The target is the large ribosomal subunit protein eL20 from the archaeon Staphylothermus marinus. Its site is a set of strands and neighboring loops, where hydrophobic and aromatic side chains lie among basic ones.

Target sequence: MSEIKIYRVEGVMLLSHDRFPVWQKFTKEVRALNKEQAIEYVYSVLGSNHKLRRKHIRITKIEEITLSEVRDRRIVALARLERFVKL

The starting design is a helical minibinder of 70 residues: HESKEEARAKIVAETRAEIEANEMSEAVFDRLLDRFQARAKSWYERYGPSKDDQEELLLAMIDILMAKAQ

Backbone model:
Amino acid sequence: MSEIKIYRVEGVMLLSHDRFPVWQKFTKEVRALNKEQAIEYVYSVLGSNHKLRRKHIRITKIEEITLSEVRDRRIVALARLERFVKL
Amino acid sequence: HESKEEARAKIVAETRAEIEANEMSEAVFDRLLDRFQARAKSWYERYGPSKDDQEELLLAMIDILMAKAQ
Repeated sequence: MSEIKIYRVEGVMLLSHDRFPVWQKFTKEVRALNKEQAIEYVYSVLGSNHKLRRKHIRITKIEEITLSEVRDRRIVALARLERFVKL
Repeated sequence: HESKEEARAKIVAETRAEIEANEMSEAVFDRLLDRFQARAKSWYERYGPSKDDQEELLLAMIDILMAKAQ
């Protein structure tokens, strides 16, 4: 049985600030079944939010974390809603 | 005198040497990334390379740093 886990994904993304690009750090907390799914989610979100291609993103760290370690309140709220929806 | 391309090659060589001289940690990664970006900014200011050239340098530099971090 697969269960939804929470991953913290850290890395750098190449953003263009007016005249020249810079690598900027990012941290994303992601609800996913495994690391591969979490990585794909991060690529999708950063690409959508910052119009980046995969070559502009480098993931430096990915780790499974517990709900108590989560800083993103949206992740906490979603975890609570899922408990109410499950039968 | 030093061309734009010769200056780029020096930055890449200096970057490799600095990375190999250090034991990698999160703090070292951050410091080296900041240094690499400062070098790239100086290169831009001195030679006025295109946006594509700037991006290519920054992609090359991060790949060198990431290879050591693993």

The binder's helices 2 and 3 cover the target's V12, L14 and W23 on the strands and F20 and P21 in a loop. Every structure and effect on binding described here comes from calculation, not experiment. Each mutant is made from and compared with the working design, the best so far.

## Mutant 1

Q37->M + Y44->Q is predicted to bind far more weakly. On helix 2, Q37 hydrogen bonds to the backbone of target W23, and Y44 rests against target F20. Methionine cannot keep that bond, a possible cause, but the mutant has no reliable pose and neither swap is isolated.

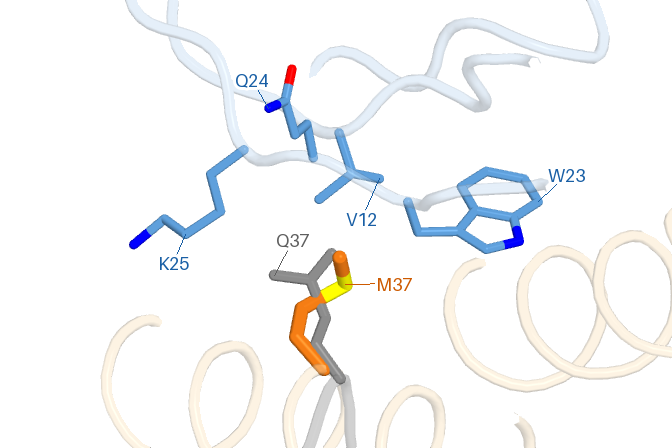
Q37->M near target V12, W23, Q24 and K25, with the old binder overlaid on the new pose, the old side chain gray, the new one orange and target residues blue. These views use one predicted model apiece and draw its polar contacts as dashes; a bond that most other predictions lack is treated as absent in the text.

## Mutant 2

Y44->F + D63->W is strongly disfavored by the calculation. Phenylalanine keeps the ring that meets target F20, whereas tryptophan removes the charge behind helix 3's salt bridge to target R58. The second swap seems the likelier cause, though the complex is too uncertain to tell.

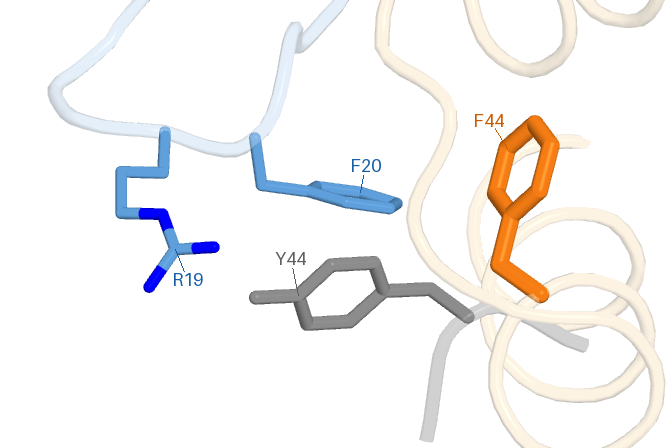
Y44->F with target R19 and F20.

## Mutant 3

With E55->V, predicted binding is much weaker. E55, on helix 3, lies against target L14 and hydrogen bonds to target H56. No dependable pose emerges, but valine branches close to the backbone and may fit this helical position poorly.

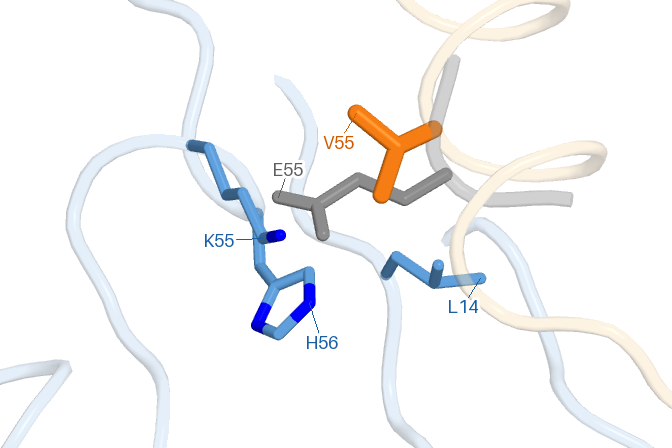
E55->V near target L14, K55 and H56, with the old binder overlaid on the new pose.

## Mutant 4

Q37->W + Q54->V is a far poorer predicted binder. Q37 contacts target V22 and W23, while Q54 on helix 3 meets target F20 and P21. A bulky ring could crowd the strand, or valine could fall short of the loop; the binder's uncertain placement leaves both possibilities open.

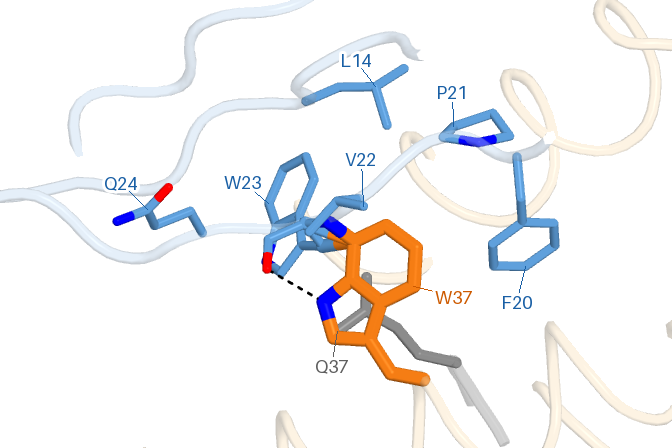
Q37->W with target L14, F20, P21, V22, W23 and Q24.

## Mutant 5

I62->W is computed to be highly unfavorable. I62, on helix 3, nestles among target V12, W23 and R58. Tryptophan is also hydrophobic but probably too large for this space, although its contacts cannot be assigned reliably.

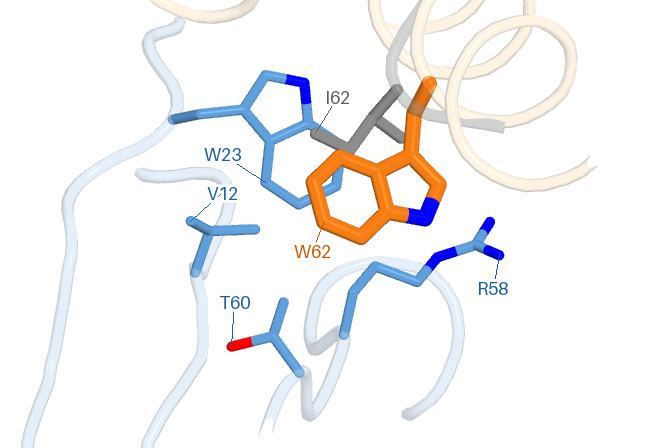
I62->W with target V12, W23, R58 and T60.

## Mutant 6

E55->M leaves predicted binding about the same. Methionine gives up the hydrogen bond to target H56 but lies against target L14, P21 and H56, and binder K51 gains a bond to the backbone of target H17. Gains and losses may cancel, and the swap is not kept.

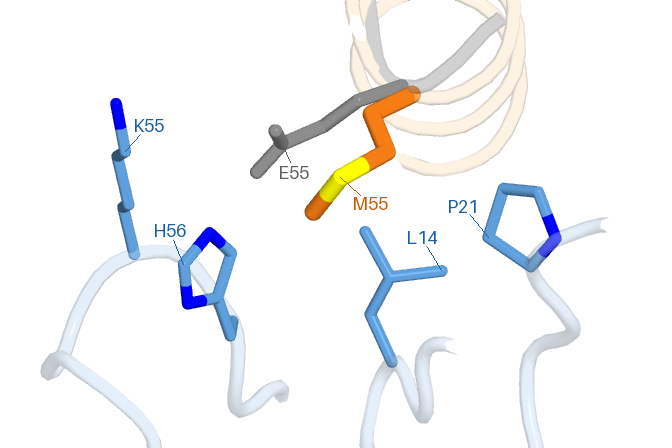
E55->M with target L14, P21, K55 and H56.

## Mutant 7

The calculation strongly disfavors Y44->Q + I62->E. The swaps remove a ring beside target F20 and put a charge where I62 meets target V12 and W23. Burying a carboxylate is costly and could explain the lack of a trustworthy pose, but either swap may contribute.

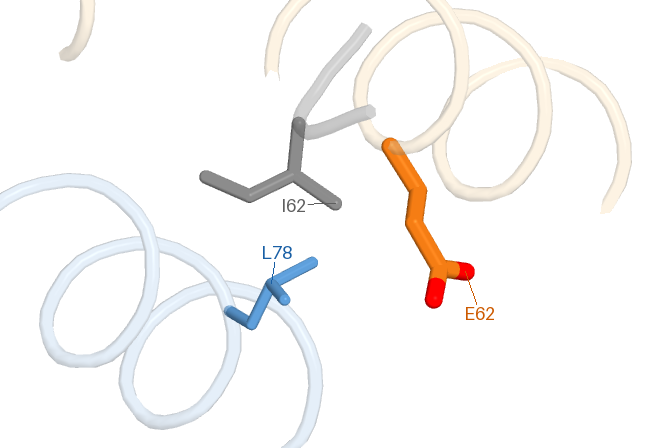
I62->E near target L78, with the old binder overlaid on the new pose.

## Mutant 8

L58->D is predicted to bind much more weakly. L58, on helix 3, sits among target L14, P21 and W23, and its backbone hydrogen bonds to that tryptophan. The mutant cannot be placed with confidence, presumably because a short, charged side chain cannot fill this hydrophobic patch.

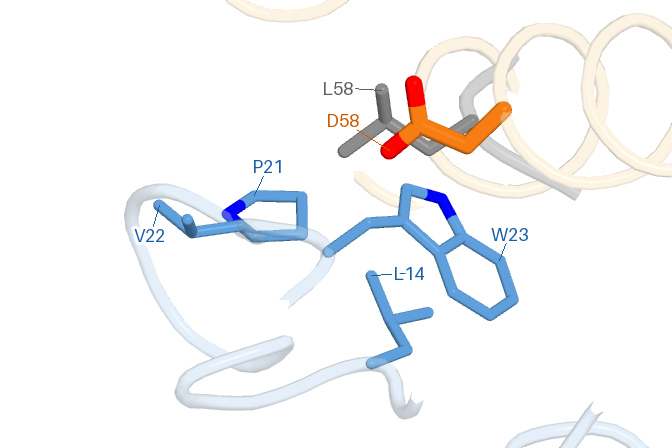
L58->D with target L14, P21, V22 and W23.

## Mutant 9

Predicted binding is far weaker for L33->D + L59->V. L33 on helix 2 and L59 on helix 3 both touch target W23, and L59 also reaches target L14. Charging one and shortening the other probably strips cover from the tryptophan, though the new contacts are unresolved.

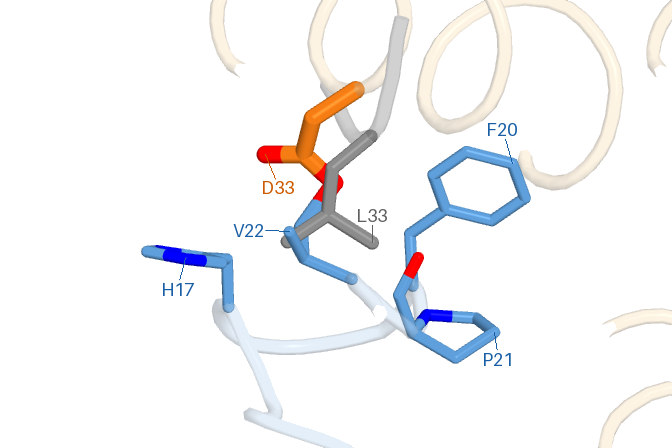
L33->D near target H17, F20, P21 and V22, with the old binder overlaid on the new pose.

## Mutant 10

F29->Y is probably a poorer predicted binder. F29, on helix 2, presses against target T60, whereas tyrosine only grazes target V12 and T60. Among other shifts, binder M66 loses target T60 and binder E55 loses target L14, suggesting that the added hydroxyl nudges the helices out of place.

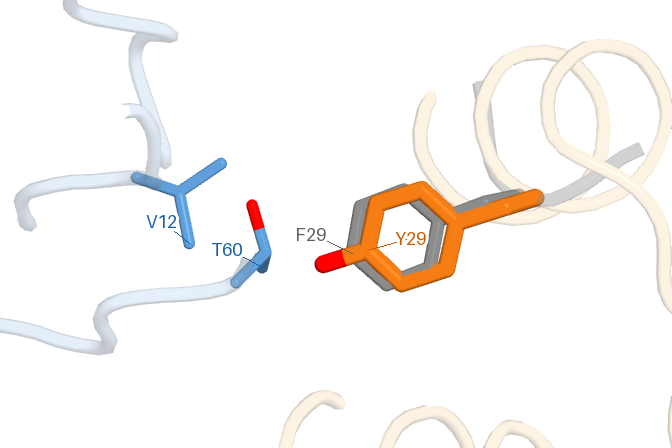
F29->Y with target V12 and T60.

## Mutant 11

Q37->M + D63->Y is computed to be very unfavorable. The swaps remove both the amide that bonds to the backbone of target W23 and the acid that pairs with target R58. Either loss could matter, and there is no credible pose to distinguish them.

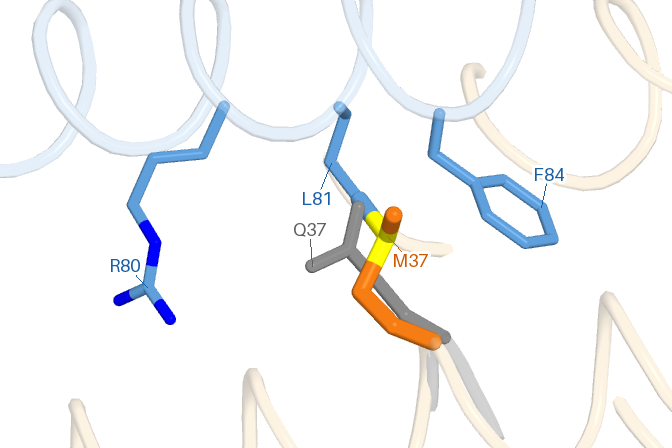
Q37->M near target R80, L81 and F84, with the old binder overlaid on the new pose.

## Mutant 12

Y44->D is a much poorer predicted binder. A carboxylate replaces the ring next to target F20, and the binder's placement becomes uncertain. The cost may come from putting a charge beside a hydrophobic group, so it need not mean that the ring is required.

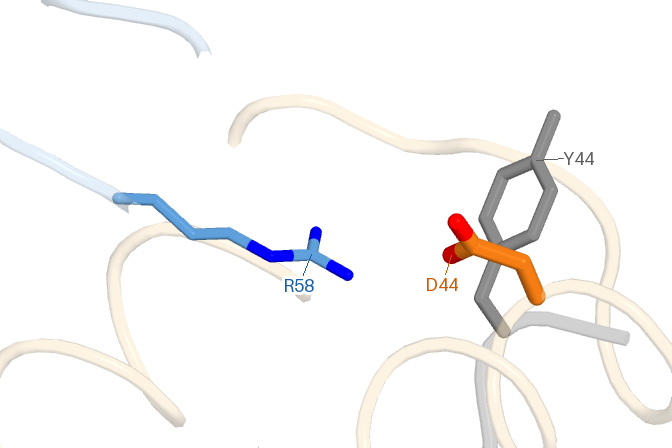
Y44->D near target R58, with the old binder overlaid on the new pose.

## Mutant 13

With Q54->D, predicted binding is far weaker. Q54 touches target F20 and P21, but the shorter aspartate keeps only F20. Despite some new loop contacts, binder Q37 loses its hydrogen bond to target W23 and binder K41 leaves target F20. The swap seems to disturb helix 2 as well, and the start remains the working design.

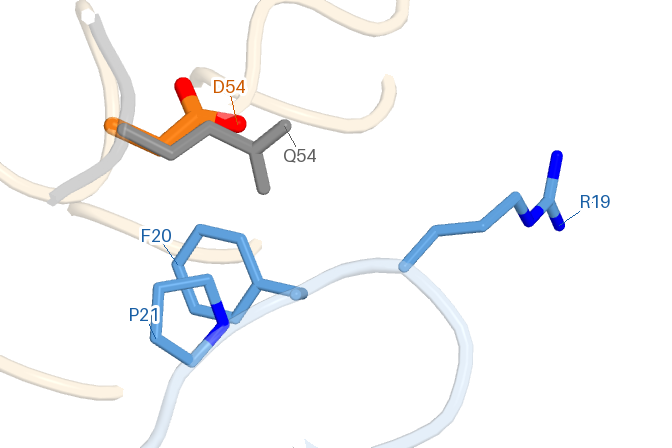
Q54->D with target R19, F20 and P21.

## Mutant 14

Q37->N + I62->M is predicted to bind more tightly and becomes the working design. Asparagine, a shorter amide, keeps the bond to the backbone of target W23. Flexible methionine retains target V12 and W23 but lets go of R58. Binder Q54 loses target F20, while binder F29 and L33 gain target V12, and L33 also reaches target K25. Helix 2 may thus sit more snugly on the strands, though neither swap can be credited alone.

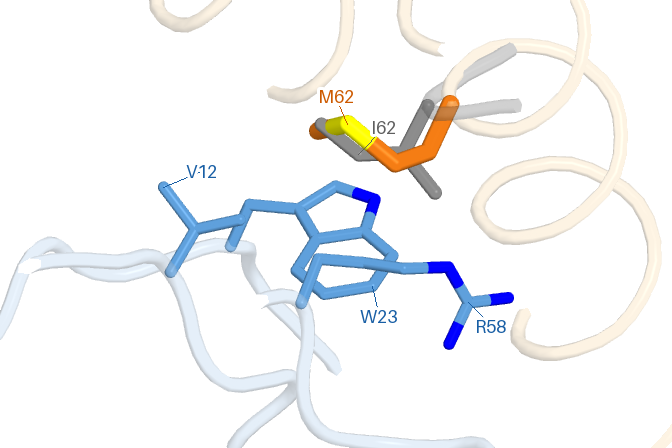
I62->M with target V12, W23 and R58.

## Mutant 15

F36->M + E55->D is computed to be roughly neutral and is not kept. Position 36, on helix 2, only brushes target W23 with either residue. Aspartate keeps target L14 but loses P21 and the bond to H56. New contacts from binder Y44, E45 and Q54 to the target loop may compensate.

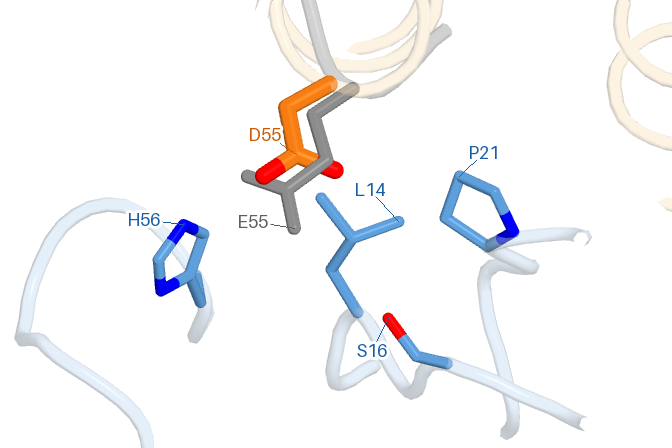
E55->D with target L14, S16, P21 and H56.

## Mutant 16

Y44->G + E55->M is favored by the calculation, and both swaps are carried forward. Methionine trades the hydrogen bond for broad contact with target L14, S16, P21 and H56. Glycine hardly reaches target F20, but binder E45 now meets it, and binder K51 meets target P21. Removing the ring may let the loop settle against the helices. However, E55->M alone is neutral in an earlier background and Y44->G is never isolated, so the gain belongs to the pair.

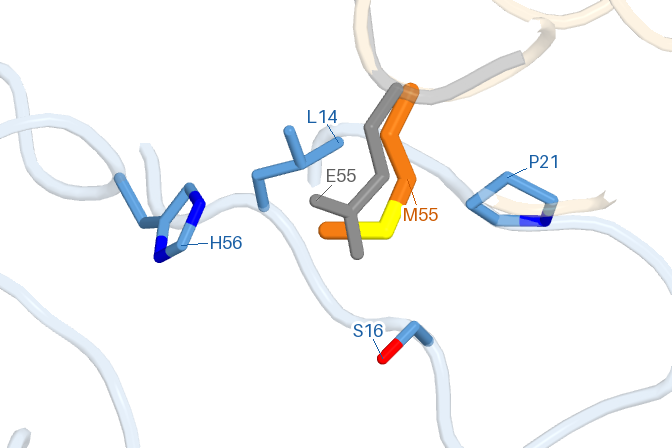
E55->M with target L14, S16, P21 and H56.

## Mutant 17

F36->I is a better predicted binder and is kept. Both residues make only glancing contact with target W23, so local contacts do not explain the gain. Binder E26 regains a salt bridge with target K61, and binder D30 again lies against target K25, perhaps through a small adjustment of helix 2.

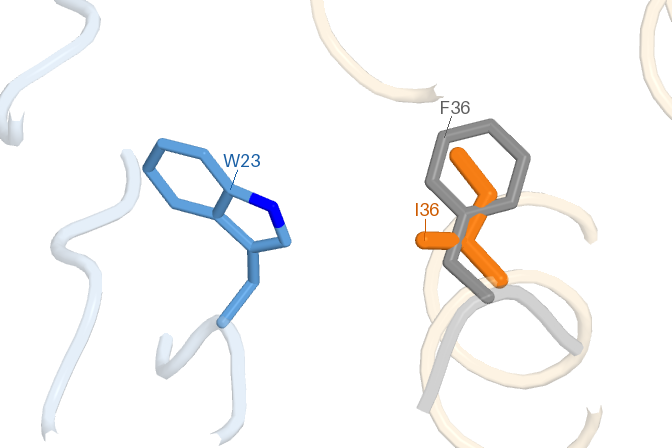
F36->I with target W23.

## What the target wants

The best design carries F36->I + Q37->N + Y44->G + E55->M + I62->M and is predicted to bind far more tightly than the start.

Final sequence: HESKEEARAKIVAETRAEIEANEMSEAVFDRLLDRINARAKSWGERYGPSKDDQMELLLAMMDILMAKAQ

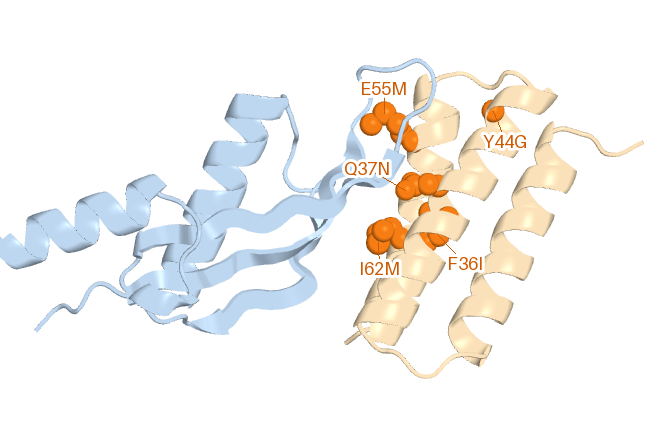
The final complex, with the target pale blue, the binder pale orange and the side chains that differ from the start as orange spheres.

The predictions favor a hydrophobic center, with binder F29, L33, L58, L59 and M62 covering target V12, L14, P21 and W23. Beside it, they favor an amide at binder position 37 that bonds to the backbone of target W23, and isoleucine at binder position 36. Toward the target loops, the preferred binder combines Q54, M55 and G44. At the rim, it retains E26, D30 and D63, paired with target K61, K25 and R58 respectively, although none of these acids is tested alone.

The predictions disfavor aspartate at binder positions 44, 54 and 58, valine at 55, tryptophan at 62 and probably tyrosine at 29. Every pair of swaps that removes the amide at 37 or the acid at 63 is also disfavored. Overall, they favor well-fitted nonpolar side chains over added bulk at the center, with acids placed where the target offers a basic partner.